This site on bacterial serine acetyltransferase posed a mixed chemical problem. It consisted mostly of loops, with a short helical stretch at one edge, and it set acidic and basic side chains among prolines, valines and exposed backbone. A binder had to cover the small nonpolar patches while replacing the water that the neighbouring polar groups would lose.

The target sequence: MLKHLGRDLRNKAKWCYGDDHWPNLIKTLLTDGTAAMILYRAMQQSRAWRLTPLEMIFNKLNVMIGQCIIGRGAEFGPGLVFIHSQGIVINGATRGGQDIHIEHQVTIGAEKRRSPVLGNGVFLGAGCKVLGAVTIGDHARIGANAVVLHDVPAYATAVGIPARVVRQRSAEEADAEWADL

The starting antibody Fv: VH: DVQLQESGPSLVKPSQTLSLTCSVTGDSISSGPWSWIRKFPGNRLEYMGYVFHDDNTYYNPSLKSRISITRDTSKNQYYLDLNSVTTEDTATYYCANLFRDYWGQGTLVTVSA VL: DIVLTQSPATLSVTPGNSVSLSCRASQSIEYNLHWYQQKSHESPRLLIKYAEDRVSGIPSRFRGRGRGTRFRLSINSVETEDFGMYFCQQLSFNLTTFGGGTKLEIK

Here is the predicted structure of the unmutated complex.
């Protein structure tokens, strides 16, 4: 939904430049990956209005401009950030909460017609694969190039192929890591 | 196409253990979380807790000493055990997966002598 | 602990009129507030996700607004099928809570 784009941009400004004051919001509009975020929300809004040709146009533009493939049915709450957009592939049955951050070359894929569900504040590291009917808990971090085939608990860090939990954080620790990122 | 069905006794005596089963069809319970929620006669909803990956659980602190939620992935079922019930535990009990918006039909359990 | 306080507890309305239901969170939950409808002898039905996102298939007369600690559900031109209980909810892997509910009844 376009109404979420403001929080999306503010979250990216905080991630990239430290705060979301208006000079950094302008920098964010010029930062790579932002076009993909805008095109995704435009596509999502067109879908909500049932304007299928416009929905398809924004989706196609995102392939060309964002260099990402985001299934038209994918739903993410406010505050979605593509840190980099190149090589992101997201299945259209994906459901995600608020404040999700996605690095480049992340795959969120279905398996046997089941797609992942992501909680709030999830971080997906570059090149990771999240596949099938898995649930990623709130504030979980998925390490670069990890292959996630099983659920990841809230506040956990999972790495490796196949991914396994290597750290379980408290809510306070997760909030501190968010501020550093 | 996903269905959750609660089963168990409709009447339990005080001080006994309330035990309910949720049978899930159309999806695997190996991916969670799978929750129990109850609705009291005054129409108040209470989140009781969930069971999750590797049998990790979360329980509402108000129930922590009395509640146990377990699962059997081979039967595609998960369970609620609530110990030492009183008449205040009379409610309609629902199984649910709130992250995928799955709800059972609910089952009324009355606790009375 | 996040406490959700709904008001009013009961709201009487003549069909065709519009109403607004309130939910207040004890601390900021940003947009993590969801609205359910529950009619007698039915399971809760999700209406609105993330404060403002209407679920597919929900009539456009239902509108959610809010951010932070104050949230409202509006129903324009209430229909006879809309009477029942309404709950706000915040969804979390650790702390999921429901509001006390608002009963919408015919005046």
């Amino acid at each position: 939904m376009l109404k979420h784009l403001g929080r999306d941009l503010r979250n990216k400004a905080k991630w990239c430049y430290g705060d979301d004051h208006w000079p950094n919001l302008i920098k964010t509009l010029l930062t790579d990956g932002t076009a993909a975020m805008i095109l995704y929300r435009a596509m999502q809004q067109s879908r909500a209005w049932r304007l299928t040709p416009l929905e398809m146009i924004f989706n196609k533009l995102n392939v060309m401009i964002g260099q990402c493939i985001i299934g038209r049915g994918a739903e993410f709450g406010p505050g979605l950030v593509f840190i980099h957009s190149q090589g992101i592939v997201i299945n259209g049955a994906t459901r995600g909460g608020q404040d999700i951050h996605i690095e480049h070359q992340v795959t969120i894929g279905a398996e046997k017609r089941r797609s992942p569900v992501l909680g709030n504040g999830v971080f997906l590291g570059a090149g990771c694969k999240v596949l099938g009917a898995v649930t990623i808990g709130d504030h979980a971090r998925i390490g670069a190039n990890a292959v996630v085939l099983h659920d990841v608990p809230a506040y956990a860090t999972a790495v490796g192929i196949p991914a396994r939990v290597v750290r379980q954080r408290s809510a306070e620790e997760a909030d501190a890591e968010w501020a550093d990122l | 196409d996903v269905q959750l069905q609660e089963s168990g006794p409709s009447l339990v005596k005080p001080s006994q253990t309330l035990s309910l089963t949720c049978s899930v069809t159309g999806d695997s319970i190996s991916s969670g979380p799978w929750s129990w929620i109850r609705k009291f006669p005054g129409n108040r909803l209470e989140y009781m807790g969930y069971v999750f990956h590797d049998d990790n659980t979360y329980y509402n602190p108000s129930l922590k000493s009395r509640i146990s939620i377990t699962r059997d992935t081979s039967k595609n079922q998960y369970y609620l055990d609530l110990n030492s019930v009183t008449t205040e535990d009379t409610a309609t009990y629902y199984c649910a997966n709130l992250f995928r918006d799955y709800w059972g039909q609910g089952t009324l359990v009355t606790v009375s002598a | 602990d996040i406490v959700l306080t709904q008001s009013p507890a009961t709201l009487s309305v003549t069909p065709g009129n519009s109403v607004s239901l309130s939910c207040r969170a004890s601390q900021s939950i940003e947009y993590n507030l969801h609205w359910y409808q529950q009619k007698s002898h039915e399971s809760p039905r999700l209406l609105i996700k993330y404060a403002e996102d209407r679920v597919s298939g929900i009539p456009s007369r239902f509108r959610g607004r809010g951010r932070g600690t104050r949230f409202r559900l509006s129903i324009n031109s209430v229909e006879t099928e809309d009477f029942g209980m309404y709950f706000c909810q915040q969804l979390s892997f650790n702390l999921t809570t429901f509001g006390g509910g608002t009963k919408l009844e015919i005046k």

All structures and binding effects described here were predicted by computation, and none was measured in a laboratory. Numbering runs sequentially along each chain and follows no antibody scheme. Each variant was made from the best design at that point, called the parent.

## Variant 1: heavy-chain H53F, light-chain L91N

Heavy-chain H53, in CDR-H2, rested against target H150 and D151, while light-chain L91, in CDR-L3, only grazed target N120. The takeaway for H53F/L91N was that predicted binding deteriorated sharply, so the starting design stayed the parent.

The variant could not be placed reliably on the target. Phenylalanine may have lacked a polar group useful beside the aspartate, but the light-chain substitution could equally have been responsible.

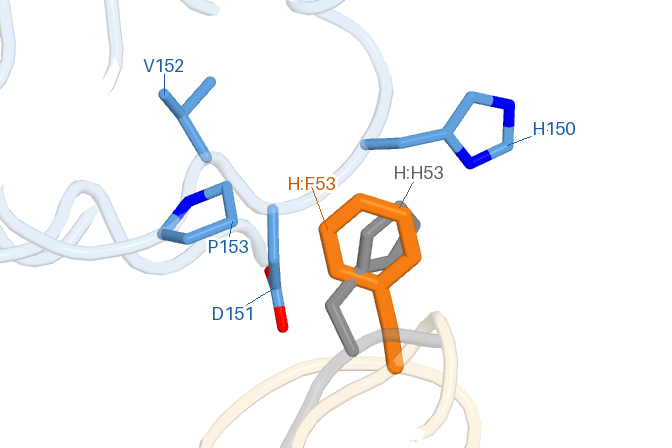
Heavy-chain H53F is shown near target H150, D151, V152 and P153, with the old side chain gray, the new one orange and the target residues blue. Each close-up shows one of several predicted models, with close polar atoms joined by dashes; the discussion ignores those that don't recur across predictions.

## Variant 2: heavy-chain S31I/H53N

Heavy-chain S31, in CDR-H1, hydrogen-bonded to target D151 and the backbone of target A133, and heavy-chain H53 lay against target H150 and D151. The S31I/H53N variant, built from the same parent, was predicted to be much the weaker binder and was dropped.

No dependable bound structure emerged. Isoleucine put a branched hydrocarbon where a hydroxyl had met polar partners, a plausible cost that this pair could not separate from the effect of H53N.

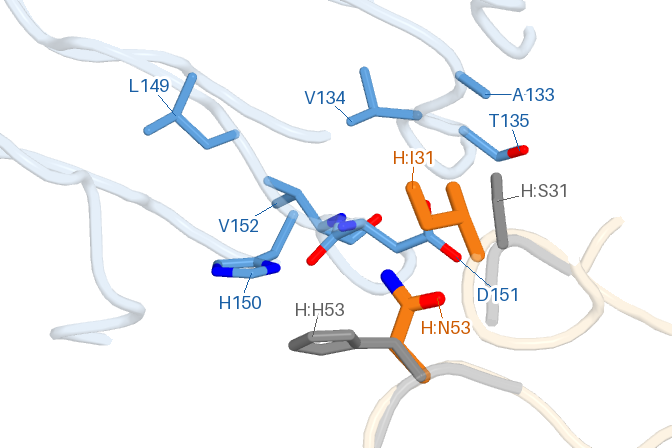
Heavy-chain S31I/H53N is laid onto the parent's pose, near target A133, T135, H150 and D151.

## Variant 3: heavy-chain F52H/H53N

In CDR-H2, heavy-chain F52 covered target D151, V152 and P153, and its neighbour H53 extended the contact to target H150. With F52H/H53N, the Fv likely ranked below the parent as a binder, and neither substitution was kept.

Its position on the target was uncertain. Both new side chains were smaller than the old, and a polar histidine may have been a poorer partner than phenylalanine for valine and proline.

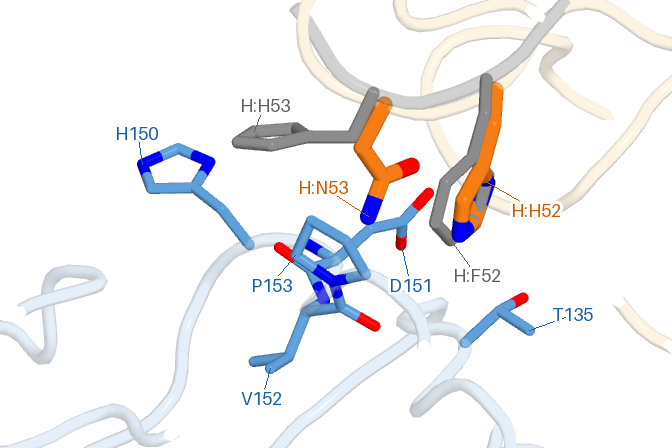
Heavy-chain F52H/H53N is overlaid on the parent's pose beside target H150, D151, V152 and P153.

## Variant 4: light-chain F93H

Light-chain F93, in CDR-L3, packed against target T135, G137, D138 and A154, and its backbone hydrogen-bonded to that aspartate. For F93H, the upshot was a steep fall in computed binding, and phenylalanine stayed.

The modelling gave no trustworthy complex, but this time a single substitution was responsible. Histidine retained a flat ring, so the patch probably needed the larger, nonpolar face of phenylalanine.

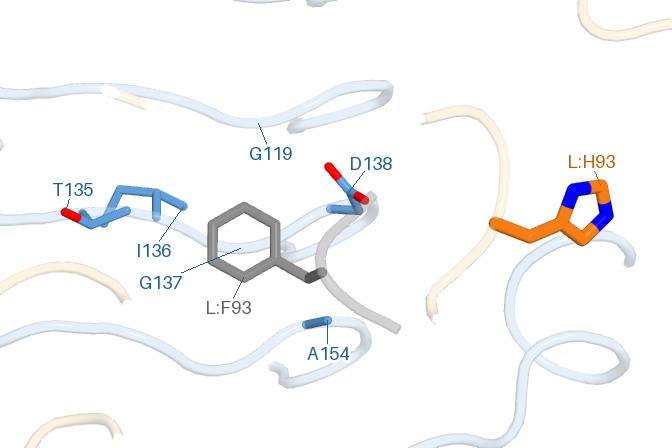
Light-chain F93H is laid onto the parent's pose among target T135, G137, D138 and A154.

## Variant 5: heavy-chain H53Y, light-chain I29L

Heavy-chain H53 contacted target H150 and D151, whereas light-chain I29, in CDR-L1, hardly reached target Q98. Built from the parent, H53Y/I29L came out as the stronger predicted binder and became the new parent.

Heavy-chain Y53 packed against target D151, and light-chain L29 still only brushed target Q98. Tyrosine may have offered a broader surface with a tip comfortable in water, or leucine may have adjusted its loop. The contacts did not show which mattered.

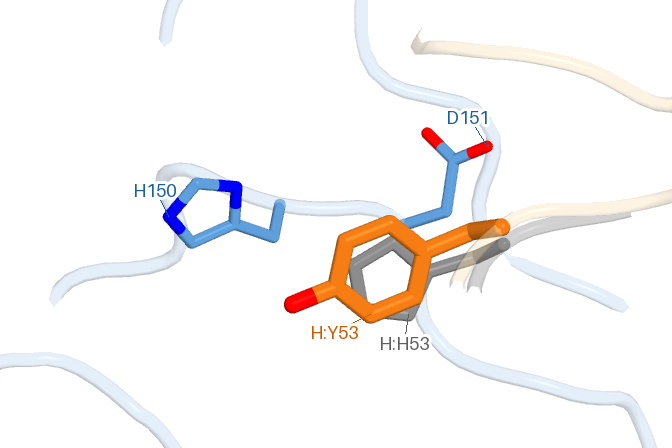
Heavy-chain H53Y is shown beside target H150 and D151.

## Variant 6: light-chain S92D/F93Y

Light-chain S92 hydrogen-bonded to target D138, and light-chain F93 lay across target T135, G137, D138 and A154. With S92D/F93Y, the Fv likely ranked far below the parent as a binder, and the pair was discarded.

There was no reliable pose to inspect. The new aspartate would presumably have been repelled by target D138, and the tyrosine hydroxyl may have crowded a closely fitted patch. Either could have been enough.

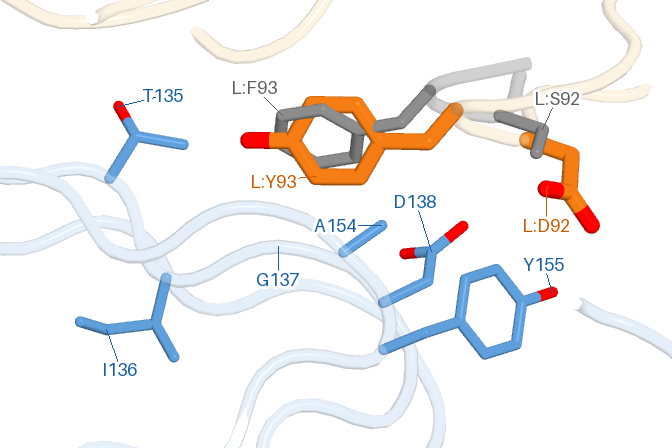
Light-chain S92D/F93Y is shown with target T135, G137, D138, A154 and Y155.

## Variant 7: heavy-chain S31I

This substitution returned on its own, removing the heavy-chain hydroxyl that bonded to target D151 and the target A133 backbone. The verdict on S31I was that predicted binding deteriorated badly, leaving the parent unchanged.

Again no convincing placement was found. S31I alone was thus sufficient for a large loss in this parent, probably because a bulky side chain with no hydrogen-bonding group fitted poorly so close to the target's backbone.

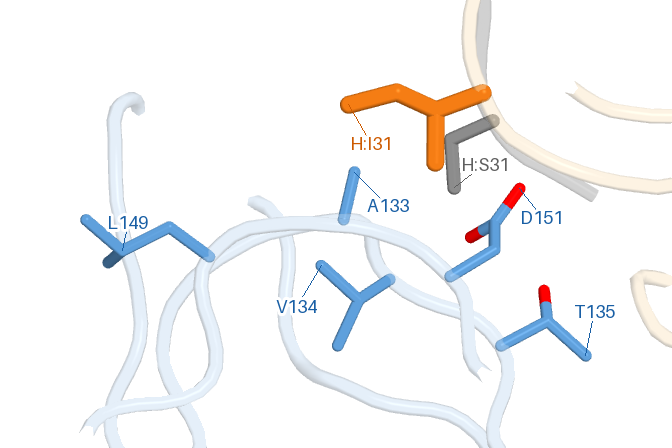
Heavy-chain S31I is shown near target A133, V134, T135 and D151.

## Variant 8: heavy-chain G32S/P33E

Farther along CDR-H1, the backbone of heavy-chain G32 hydrogen-bonded to target D151, and heavy-chain P33 sat against target T135. The G32S/P33E variant was modelled as a far weaker binder than its parent and was set aside.

Its binding mode remained unresolved. Adding a side chain at the glycine may have hindered the loop's close approach, while glutamate would have brought negative charge near target D151.

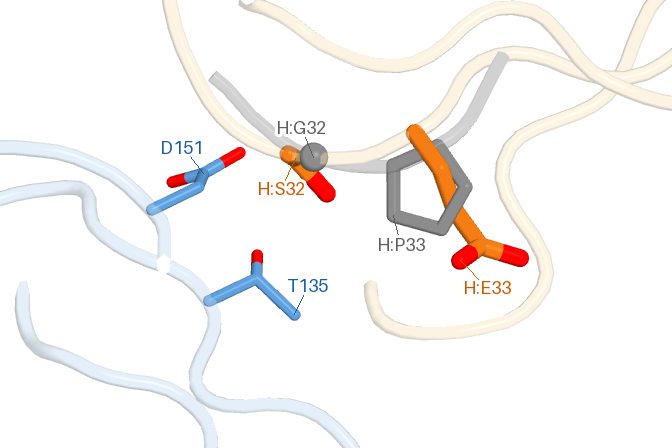
Heavy-chain G32S/P33E is superimposed on the parent's pose next to target T135 and D151.

## Variant 9: heavy-chain Y53R

Heavy-chain Y53 leaned on target D151. With Y53R, the Fv likely ranked alongside the parent as a binder, and tyrosine was retained.

Arginine still packed against target D151 and added a hydrogen bond to its backbone, but formed no salt bridge. The extra bond may have been offset by the cost of ordering and partly dehydrating a long, charged side chain. An aromatic ring was apparently not essential here.

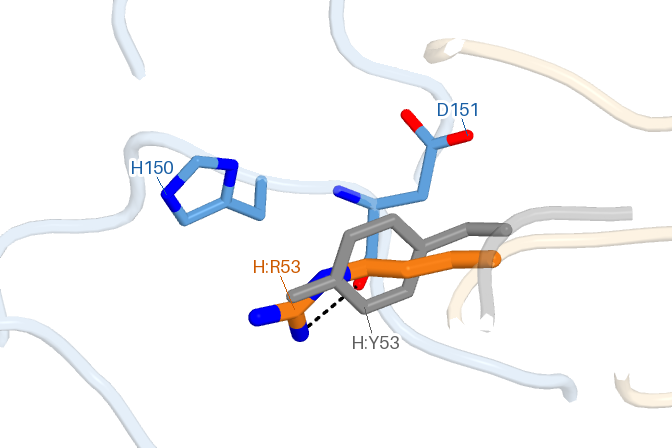
Heavy-chain Y53R is shown next to target H150 and D151.

## Variant 10: heavy-chain D54Q/Y58N

Heavy-chain D54 and Y58 both belonged to CDR-H2, and neither touched the target consistently. The takeaway for D54Q/Y58N was that predicted binding improved greatly, and both substitutions passed into the parent.

Neither new residue made a lasting contact, so direct interactions did not explain the gain. Removing a negative charge from a loop facing target D151 might have helped, as might a change in loop shape, but the two substitutions were never tested apart.

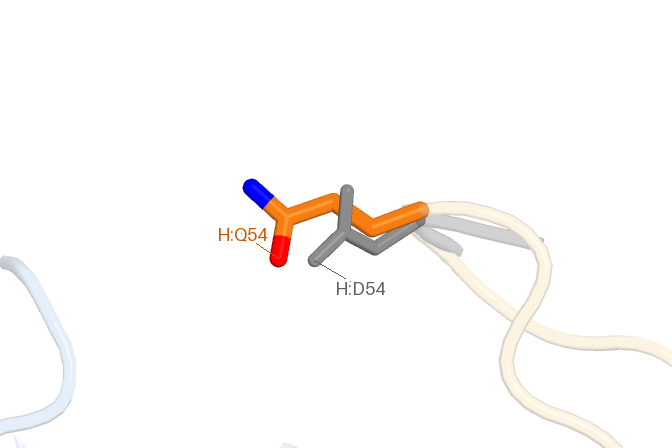
Heavy-chain D54Q is shown with no target residue near enough to be drawn.

## Variant 11: heavy-chain G32P

Heavy-chain G32 met target D151 through a backbone hydrogen bond. Built from the updated parent, G32P was expected to be a much weaker binder and went no further.

The complex could not be modelled with confidence. Proline lacks a backbone NH and tightly restricts backbone angles, so it probably disrupted the bond to the aspartate, the conformation that glycine allowed, or both.

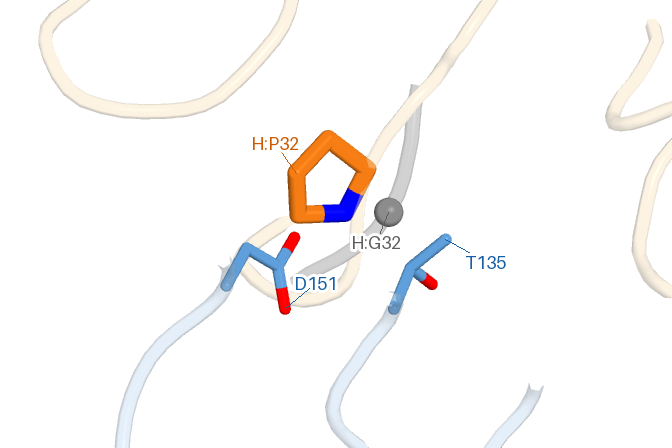
Heavy-chain G32P is laid onto the parent's pose beside target T135 and D151.

## Variant 12: heavy-chain R100D, light-chain Y50E

Heavy-chain R100, in CDR-H3, hydrogen-bonded to the target backbone at S115 and V134 and lay against target V117. Light-chain Y50, in CDR-L2, covered target P78, G97 and Q98 and hydrogen-bonded to target N120. With R100D/Y50E, the Fv likely ranked far beneath the parent as a binder, so both original residues stayed.

No credible pose resulted. Aspartate could not have donated hydrogen bonds to backbone carbonyls as arginine did, and glutamate offered no ring to lay over proline and glycine. How the loss divided between them was unknown.

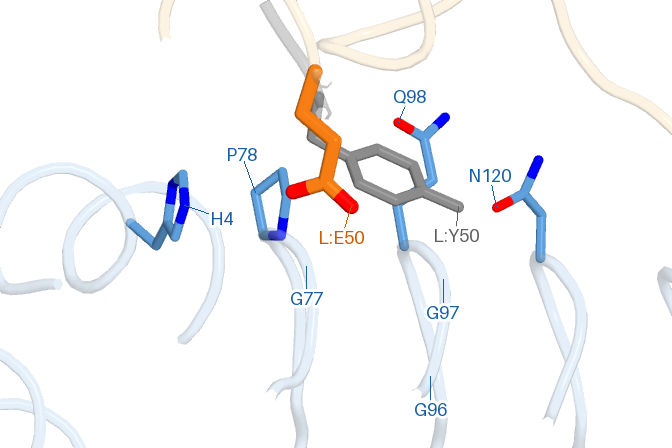
Light-chain Y50E is shown among target P78, G97, Q98 and N120.

## Variant 13: light-chain Y31V

Light-chain Y31, in CDR-L1, packed against target R7 and P78, and its backbone hydrogen-bonded to target Q98. The result for Y31V was a large drop in computed binding, and tyrosine was kept.

Valine still touched target P78 but lost target R7 and Q98. A backbone bond from light-chain L29 to target Q98 also disappeared, as did the packing of heavy-chain D27 against target R114. The long aromatic side chain therefore seemed to help seat the Fv as a whole.

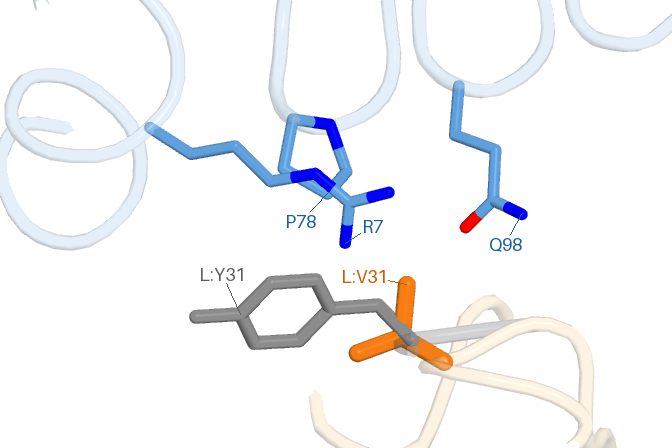
Light-chain Y31V is shown with target R7, P78 and Q98.

## Variant 14: heavy-chain F99Y

Heavy-chain F99, in CDR-H3, made only glancing contact with target V117. The F99Y variant was predicted to bind more strongly than the parent it was built from, and replaced it.

Tyrosine packed against target V117, and heavy-chain S31 gained a hydrogen bond to the backbone of target T135. The added hydroxyl had no evident hydrogen-bond partner on the target, so it may have acted by repositioning the ring and settling the nearby loops.

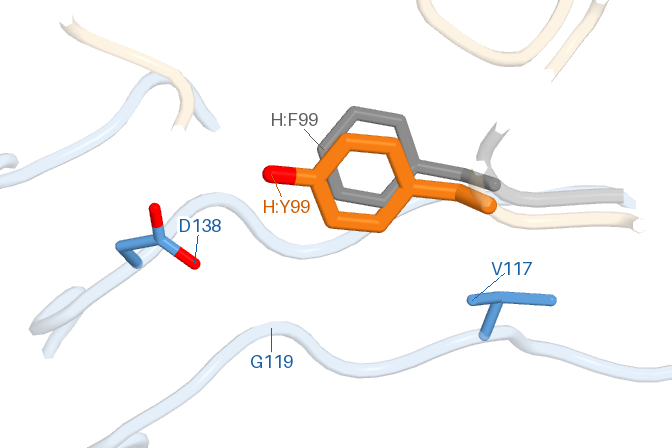
Heavy-chain F99Y is shown near target V117, G119 and D138.

## Variant 15: heavy-chain G32A, light-chain E30I

The backbone of heavy-chain G32 bonded to target T135 and D151, while light-chain E30 packed against target R7 and formed a salt bridge with it. With G32A/E30I, the Fv likely ranked far below the parent as a binder and was not carried forward.

Alanine kept only the bond to target D151, and heavy-chain S31 lost its bonds to target D151 and the T135 backbone. Isoleucine still touched target R7 but could not pair with its charge. A displaced CDR-H1 and the missing salt bridge were both plausible causes.

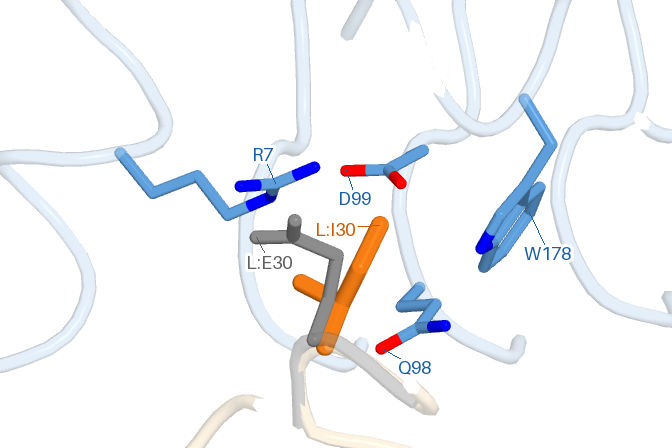
Light-chain E30I is shown near target R7, Q98, D99 and W178.

## Variant 16: heavy-chain P33A, light-chain R54L

Heavy-chain P33 rested on target T135, and light-chain R54, in CDR-L2, had no persistent partner on the target. For P33A/R54L, predicted binding held about steady, and the parent stayed as it was.

Neither new residue engaged the target consistently, and heavy-chain S31 again lost its bonds to target D151 and the T135 backbone. Unless R54L compensated, those bonds and the proline contact contributed little. That suggested the same lost bonds were not the whole explanation for variant 15.

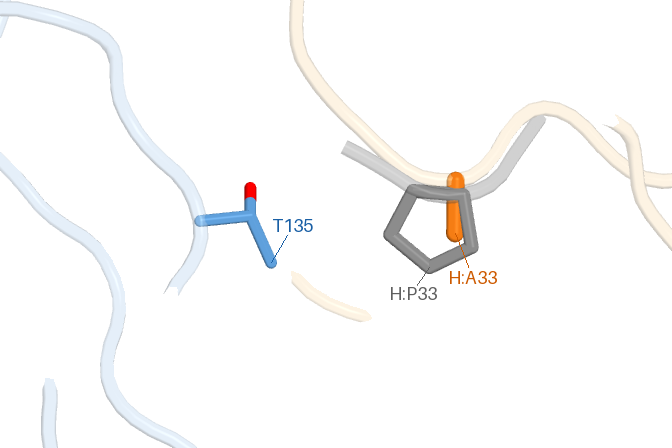
Heavy-chain P33A is shown beside target T135.

## Variant 17: light-chain D53F

Light-chain D53, in CDR-L2, faced the target's N-terminal helix, forming a salt bridge with K3 and both packing against and hydrogen-bonding to H4. The D53F variant was computed to be a far weaker binder than its parent and was rejected.

Phenylalanine touched target M1, H4 and E75, but the aspartate's polar interactions were gone. So were the backbone bond from light-chain E52 to target K3 and the bond from heavy-chain S31 to the target T135 backbone. Nonpolar contact apparently could not replace charge pairing at this edge.

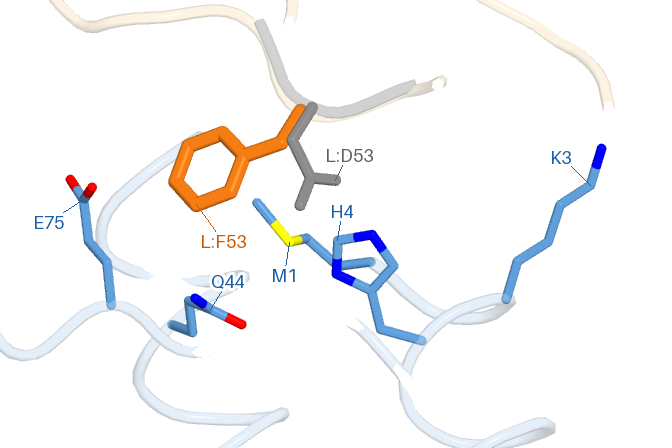
Light-chain D53F is shown with target M1, K3, H4 and E75.

## The final design and what the target wanted

The best design was variant 14, which carried heavy-chain H53Y/D54Q/Y58N/F99Y and light-chain I29L. It was predicted to bind far better than the starting Fv, and its interface was modelled with confidence.

The final sequences: VH: DVQLQESGPSLVKPSQTLSLTCSVTGDSISSGPWSWIRKFPGNRLEYMGYVFYQDNTNYNPSLKSRISITRDTSKNQYYLDLNSVTTEDTATYYCANLYRDYWGQGTLVTVSA VL: DIVLTQSPATLSVTPGNSVSLSCRASQSLEYNLHWYQQKSHESPRLLIKYAEDRVSGIPSRFRGRGRGTRFRLSINSVETEDFGMYFCQQLSFNLTTFGGGTKLEIK

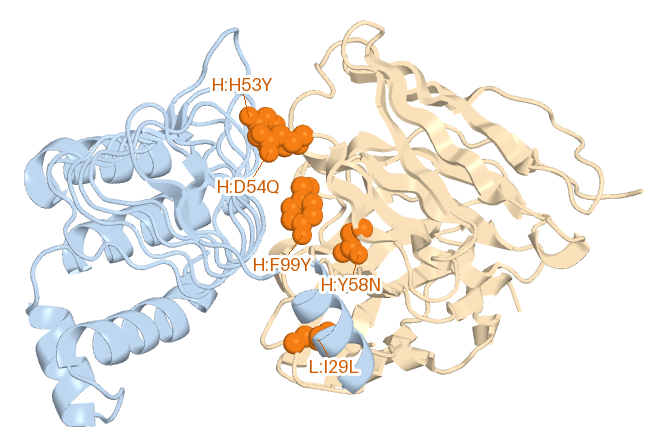
The whole final complex is shown with the target pale blue, the binder pale orange and the side chains that differ from the start as orange spheres.

On the heavy chain, the predictions favored small residues where CDR-H1 approached target A133, T135 and D151, namely serine at 31 and glycine at 32. They favored tyrosine at heavy-chain 99 against target V117, and accepted either tyrosine or arginine at heavy-chain 53. Heavy-chain Q54 and N58 were favored as a pair despite making no steady contact. Heavy-chain F52, over target V152 and P153, and heavy-chain R100, reaching the target backbone, looked worth keeping, although each was changed only alongside another residue.

On the light chain, the predictions favored phenylalanine at 93 over target G137 and A154, tyrosine at 31 across target R7 and P78, and aspartate at 53 facing target K3 and H4. Paired substitutions gave less direct support to the ring of light-chain Y50 and the charge of light-chain E30.

The changes to avoid, by these predictions, were nonpolar bulk at heavy-chain 31, proline and probably other side chains at heavy-chain 32, a smaller or more polar ring at light-chain 93, and a short side chain at light-chain 31. New acids near target D138 or D151 also looked risky, as did trading a salt bridge to the target's helix for a hydrophobic contact.